Substitutions in a minibinder against glycine cleavage system H protein

The target is the glycine cleavage system H protein from Bacteroidota.

Target sequence: MKIPKNLLYTEDHEWVRLENDTAYIGITDFAQRELGEIVYVEIGTPGEVLKQHGIFGTVEAVKTVSDLFLPIAGKILEINPKLETNPELVNSDPYGEGWMIKMKIENLFDIEWLLRPDTYTCLIGL

Starting binder sequence: MRIRRFYEDGDVESFEEINEIRRLWYESLELRGKYSREERRERYFERVQAFLRRARAARGLRRQ

This is the structural model for those sequences.
Amino acid sequence: MKIPKNLLYTEDHEWVRLENDTAYIGITDFAQRELGEIVYVEIGTPGEVLKQHGIFGTVEAVKTVSDLFLPIAGKILEINPKLETNPELVNSDPYGEGWMIKMKIENLFDIEWLLRPDTYTCLIGL
Amino acid sequence: MRIRRFYEDGDVESFEEINEIRRLWYESLELRGKYSREERRERYFERVQAFLRRARAARGLRRQ
Repeated sequence: MKIPKNLLYTEDHEWVRLENDTAYIGITDFAQRELGEIVYVEIGTPGEVLKQHGIFGTVEAVKTVSDLFLPIAGKILEINPKLETNPELVNSDPYGEGWMIKMKIENLFDIEWLLRPDTYTCLIGL
Repeated sequence: MRIRRFYEDGDVESFEEINEIRRLWYESLELRGKYSREERRERYFERVQAFLRRARAARGLRRQ
């Protein structure tokens, strides 16, 4: 089970990689294991502004389906173009090429509500 | 993330059963644009469960 120490997390098993006032978002190694083989990813539209916990997309596996929740308020800047043809990147490289969106953070202070790696590790029982 | 499960891992006992479920999933995908996401998911769920009921019955007969 991989839980990178340079990321922040949510109780809904999304990860956040900060780059100044922007962030990359995806789902954790734990989440992709729970979902199984992912066959389709549908994400909203660049330019869309969402609140914390707003649904920004869905992920579909043969066994399961789940909505994707935005970790912090902000604006979708970019969607990973590889996921249209290679959704399995979410399974094989969840923290790398399996990233889902890049976003502009509305208020950087909001990162204080995100979970540190140690707290997330405890959340999933490790 | 709030995961909806269409079946449990223990419901499936063979590679052939997994392949049939995958086929049902791709058939569901073909209904995009014609039916809502929720309608497609319910139809897929019902078809998977019906298949697994038949598979369990067939396995029960083989184990007699």

Every structure and outcome here reflects a prediction model's view of the interface, and none is a laboratory measurement.

Trial 1 changes the binder's F to L at position 6, in its N-terminal loop. F6 rests against target K63, T64 and V65 and shares a backbone hydrogen bond with K63. The variant is predicted to engage the target far less strongly than the starting design, which remains the running best. No reliable bound arrangement emerges, suggesting that leucine, though hydrophobic, cannot replace the broad aromatic ring.

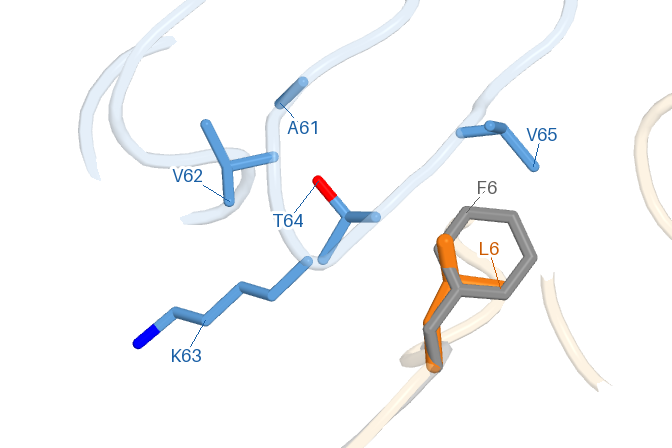
F to L at binder position 6, with the old side chain in gray, the new one in orange and target A61 through V65 in blue. Throughout, dashed lines are the polar contacts of just the one model drawn; some don't hold up in repeat predictions, and the text doesn't count them.

Trial 2 changes R to I at position 4, where the arginine lies against target V65 and hydrogen-bonds to it backbone to backbone. With this substitution, the modelled binding becomes neither tighter nor weaker, and R4 stays. Isoleucine keeps the same contacts, so the charge here probably matters little.

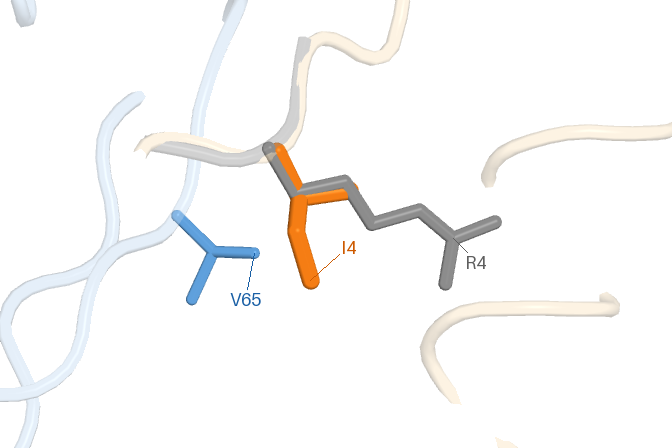
R to I at binder position 4, beside target V65.

Trial 3 combines F to E at position 6 with W to Q at position 25. F6 covers target K63 through V65, while W25, in the first helix, meets target V39 and Y40. Against the running best, the variant loses heavily on predicted affinity and is dropped. It cannot be placed on the target with confidence. Both substitutions put polar groups where rings met partly nonpolar surfaces, and either could be responsible.

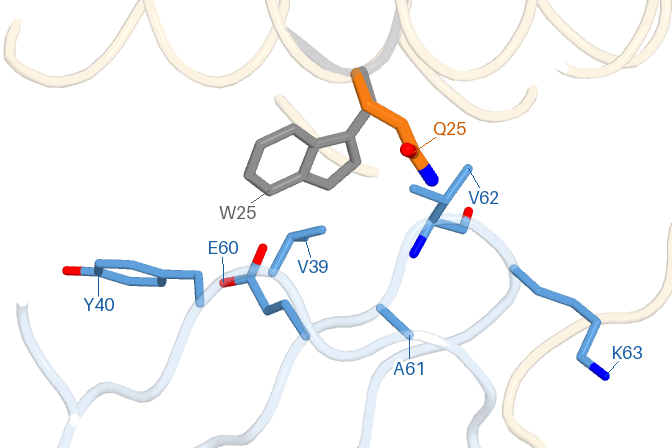
W to Q at binder position 25, overlaid on the earlier design's pose near target V39, Y40 and E60 through K63.

Trial 4 changes I to L at position 18 and R to L at position 41. I18, in the first helix, has no consistent target contact; R41, in the second, forms a salt bridge with target E60 and touches V65. The variant is predicted to engage the target far more strongly than the running best, and both substitutions carry forward. L18 only grazes target V62, L41 packs against target E60 and V65, and binder R40 takes over the salt bridge. The binder plausibly gains nonpolar packing without giving up the charge pair, though neither substitution is tested alone.

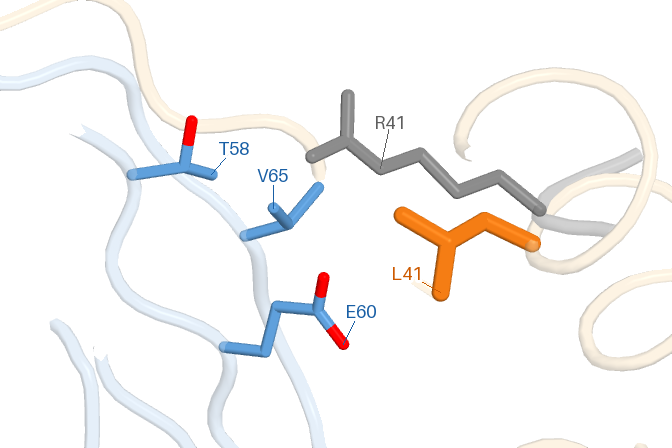
R to L at binder position 41, with target T58, E60 and V65.

Trial 5 changes R to H at position 37, in the second helix. R37 forms a salt bridge with target E42 and leans on T58. Once histidine is introduced, the binder is expected to become much weaker, so R37 stays. H37 makes only glancing contact with target T58 and E60, the bridge is gone, and binder L41 loses its packing against E60. Histidine is probably too short and too seldom charged to pair with E42.

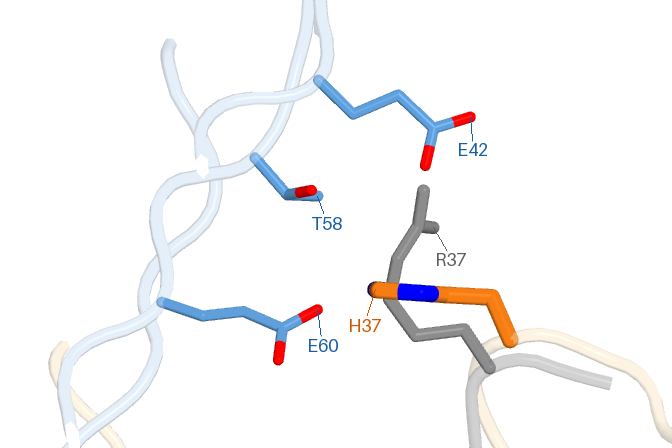
R to H at binder position 37, with target E42, T58 and E60.

Trial 6 pairs I to A at position 21 with R to V at position 40. I21, in the first helix, just brushes target V62, and R40 holds the salt bridge to target E60. The variant loses to the running best by a wide margin on computed affinity and is set aside. There is no dependable pose to inspect. Losing the partner for E60 is a plausible cause, but the smaller side chain at position 21 may also contribute.

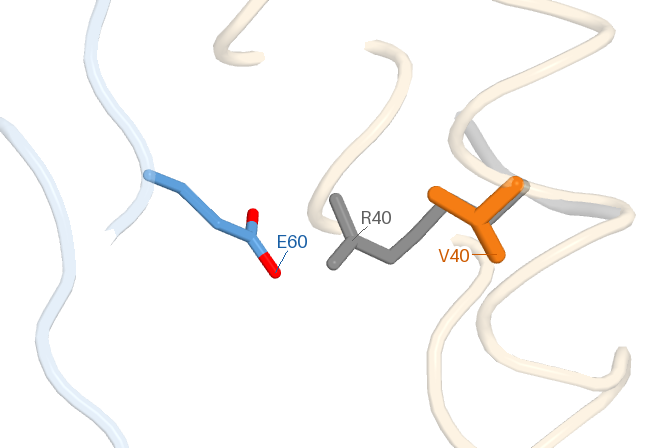
R to V at binder position 40, overlaid on the earlier design's pose beside target E60.

Trial 7 changes R to L at position 37, replacing the arginine that contacts target E42 and T58. The variant is predicted to engage the target much less strongly than the running best and is not kept. Like histidine, leucine only skims target T58 and E60, and binder L41 again loses contact with E60. Together, the two replacements suggest that this site needs arginine's reach and positive charge.

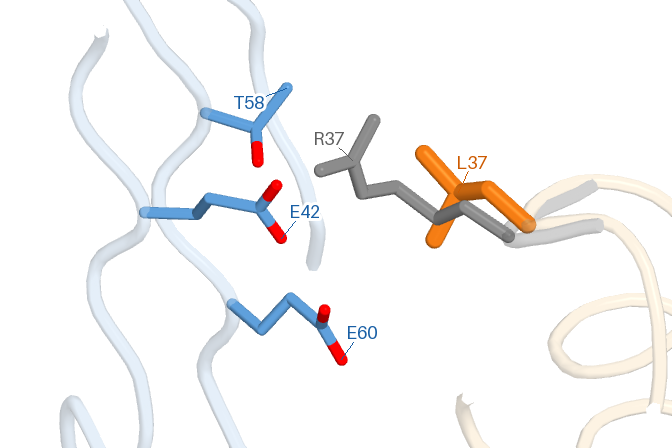
R to L at binder position 37, with target E42, T58 and E60.

Trial 8 changes Y to F at position 7, a loop residue lying against target V62 and K63. With the hydroxyl removed, predicted binding becomes neither tighter nor weaker, and Y7 stays. F7 keeps the same packing, so the ring seems to be the useful part. A salt bridge appears between binder R2 and target D67 without evident benefit.

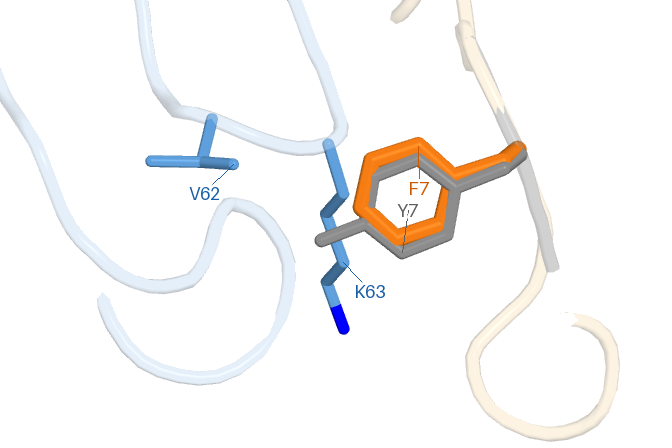
Y to F at binder position 7, against target V62 and K63.

Trial 9 changes R to F at position 2 and R to Y at position 4. The backbone of R2 hydrogen-bonds to target S66, and R4 has its backbone bond and packing with target V65. Against the running best, the variant loses heavily on predicted affinity, and both arginines stay. The earlier contacts persist and F2 adds packing against target F69, so the contacts do not explain the loss.

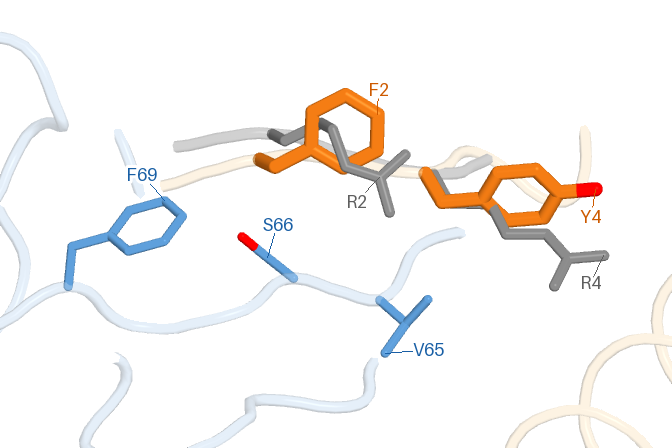
R to F at binder position 2 and R to Y at position 4, with target V65, S66 and F69.

Trial 10 changes R to K at position 5 and F to D at position 6. R5 forms a salt bridge with target E34, touches T64 and sits near the like-charged K63; F6 spans target K63 through V65. The variant is predicted to engage the target far less strongly than the running best and is dropped. Its placement on the target is uncertain. Given trial 1, losing the ring could be enough, though the lysine's effect cannot be separated.

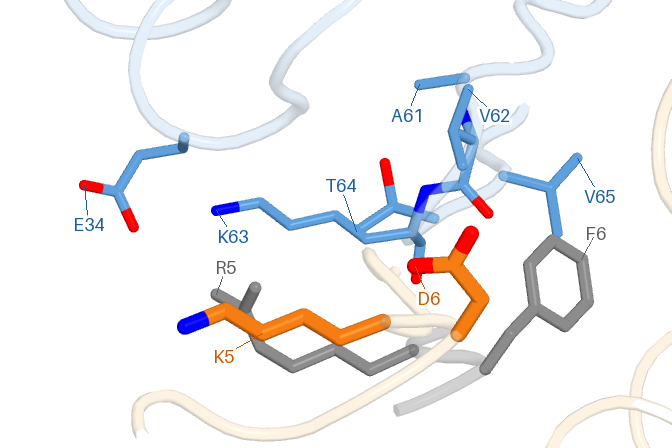
R to K at binder position 5 and F to D at position 6, overlaid on the earlier design's pose near target E34 and A61 through V65.

Trial 11 changes W to M at position 25, where the tryptophan lies against target V39 and Y40. Once methionine is introduced, the binder is predicted to become much tighter, and this variant is the new running best. M25 keeps the V39 contact, and binder L29, a helical turn away, now reaches both V39 and Y40, although binder R32 loses a hydrogen bond to Y40. The slimmer, flexible side chain probably lets the helix settle more closely onto this hydrophobic patch.

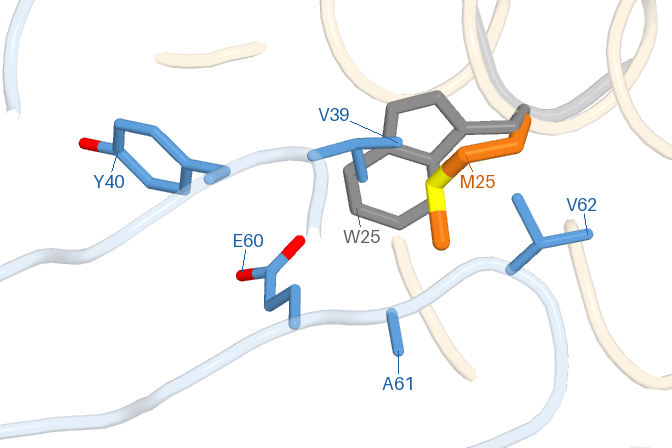
W to M at binder position 25, with target V39, Y40 and E60 through V62.

Trial 12 combines R to V at position 4 with Y to F at position 7. R4 runs alongside target V65, and Y7 contacts target V62 and K63. Against the running best, the variant roughly ties on predicted affinity, and neither substitution carries forward. Both new residues keep the old contacts, while binder R22 loses its packing against V62. This agrees with the tolerance seen in trials 2 and 8.

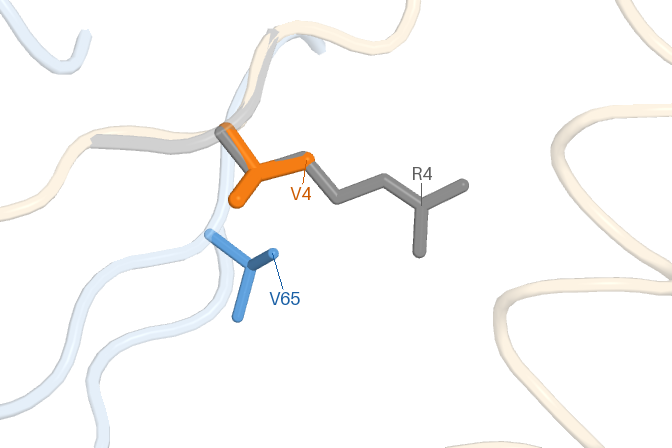
R to V at binder position 4, beside target V65.

Trial 13 changes R to M at position 5 and F to A at position 6. R5 pairs with target E34 and touches T64, and F6 covers target K63 through V65. The variant is predicted to engage the target less strongly than the running best and is not kept. M5 lies against K63 and T64 without the salt bridge, and A6 retains only the backbone bond to K63. Binder R4 also stops packing against V65. New contacts from binder M25 to target E60 and binder F45 to target V65 apparently do not compensate. The missing ring, the missing bridge or both may account for the loss.

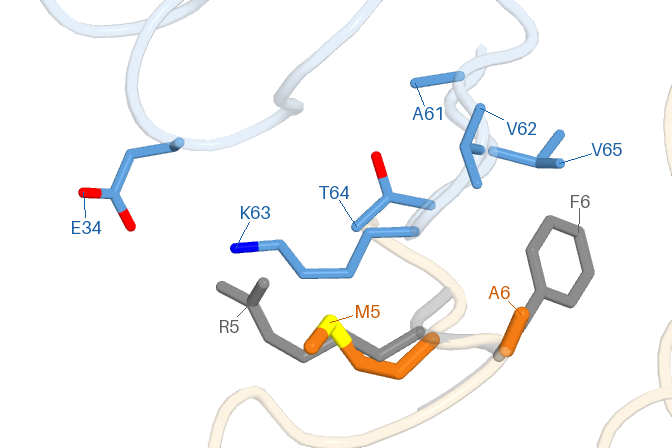
R to M at binder position 5 and F to A at position 6, with target E34 and A61 through V65.

Trial 14 changes R to I at position 4 and L to R at position 29. R4 contacts target V65, and L29 sits on target V39 and Y40. With both substitutions, the binder is expected to become weaker, so the running best stands. I4 keeps the V65 contacts. R29 touches V39 and hydrogen-bonds to its backbone but leaves Y40. Elsewhere, binder M25 gains contact with target E60, and binder R37 loses a hydrogen bond to target T58. Since I4 alone is neutral in trial 2, the likelier cause is the charged residue on the hydrophobic patch.

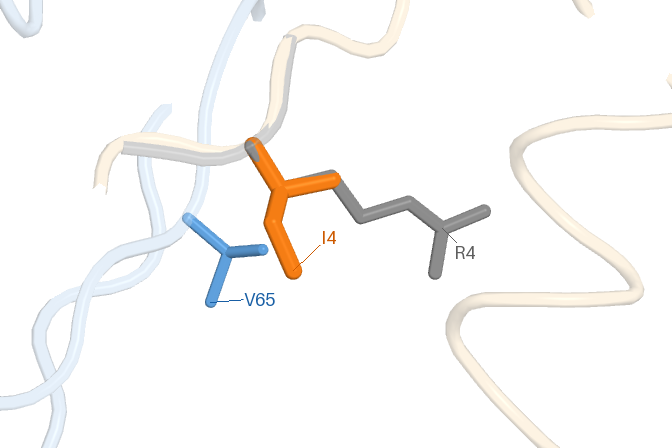
R to I at binder position 4, next to target V65.

Trial 15 changes L to I at position 41, where the leucine meets target E60 and V65. The variant about ties with the running best on computed affinity, and L41 stays. I41 touches E60 but not V65, and binder R37 loses its hydrogen bond to target T58. Neither lost contact therefore appears essential.

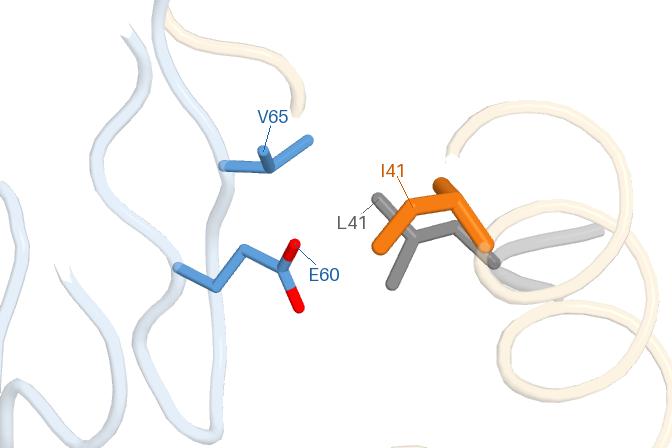
L to I at binder position 41, with target E60 and V65.

Trial 16 changes M to F at position 25, where the methionine rests on target V39. The variant is predicted to engage the target far less strongly than the running best, so M25 stays. F25 reaches target E60 and V62 as well as V39, and binder I3 gains contact with target E34, but binder L29 comes off V39. The rigid ring may hinder the fit of L29, as tryptophan seems to.

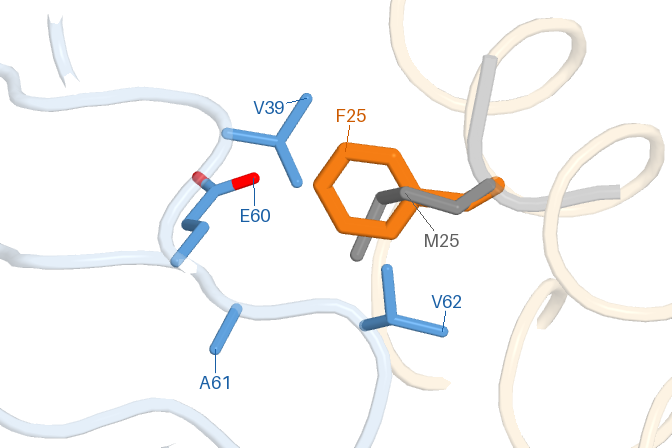
M to F at binder position 25, with target V39 and E60 through V62.

Trial 17 changes R to M at position 2, whose backbone hydrogen-bonds to target S66. Once methionine is in place, the modelled binding is neither tighter nor weaker, and R2 stays. The hydrogen bond survives, while binder M1 loses contact with target L35. Position 2 probably contributes mainly through its backbone.

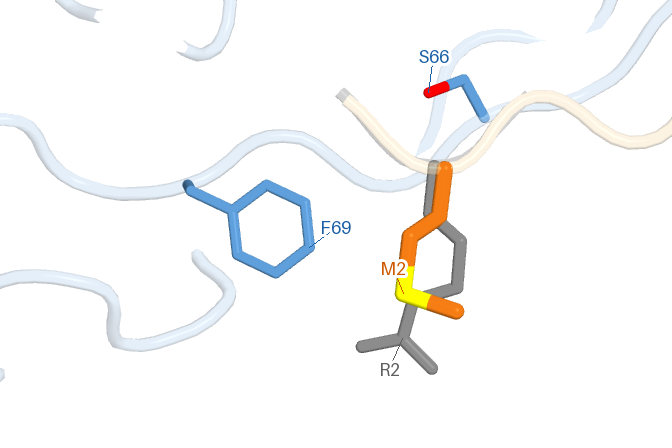
R to M at binder position 2, near target S66 and F69.

Trial 18 changes M to Y at position 25, again replacing the methionine on target V39. Against the running best, the variant loses by a wide margin on predicted affinity and is dropped. Y25 contacts target V39, E60 and V62 and hydrogen-bonds to E60. Binder I3 gains packing with target E34 and binder R32 regains its hydrogen bond to target Y40, yet binder L29 again loses V39. That contact is absent with all three aromatic residues at position 25, suggesting that the fit of the helix matters more than the added interactions.

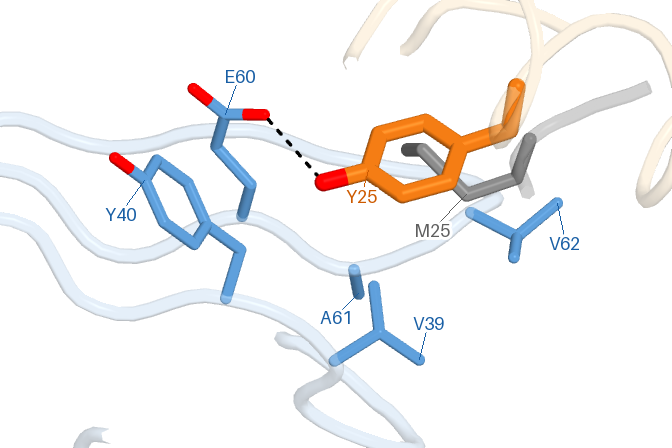
M to Y at binder position 25, with target V39, Y40 and E60 through V62.

The best design overall is the trial 11 variant, carrying I to L at position 18, W to M at position 25 and R to L at position 41. It is predicted to bind far more strongly than the starting design, and its interface is modelled with confidence.

Final binder sequence: MRIRRFYEDGDVESFEELNEIRRLMYESLELRGKYSREERLERYFERVQAFLRRARAARGLRRQ

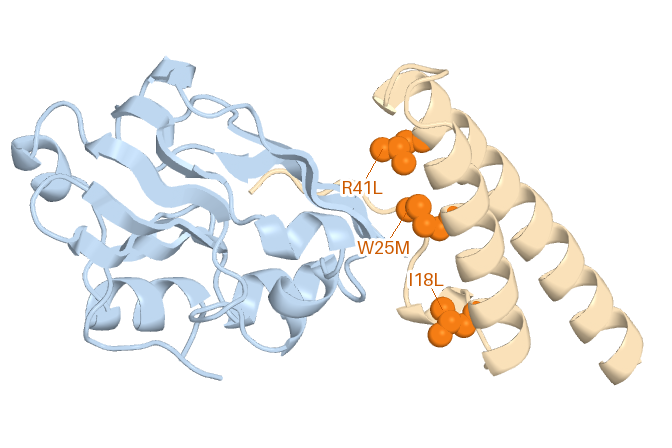
The whole final complex, with the target in pale blue, the binder in pale orange and the side chains that differ from the start as orange spheres.

The predictions favor a binder whose N-terminal loop makes backbone hydrogen bonds along target K63, V65 and S66, with phenylalanine at position 6; every variant lacking that ring fares worse. Binder position 7 accepts Y or F, position 4 accepts R, I or V, and position 2 accepts R or M. On the first helix, the predictions favor a flexible methionine at position 25 and a nonpolar leucine at 29, which together cover target V39 and Y40. On the second, they favor a long, positive arginine at 37 for target E42, and aliphatic L or I at 41, with arginine at 40 probably needed for target E60. Salt bridges from binder R5, D9 and R22 to target E34, K63 and E37, respectively, are also present, though none is tested alone.

The predictions argue against aromatic residues at binder position 25, shorter uncharged residues at 37, aromatics at 2 and 4 together, and probably a positive charge at 29. They also caution against judging a substitution by the contacts it adds without checking those its neighbors lose.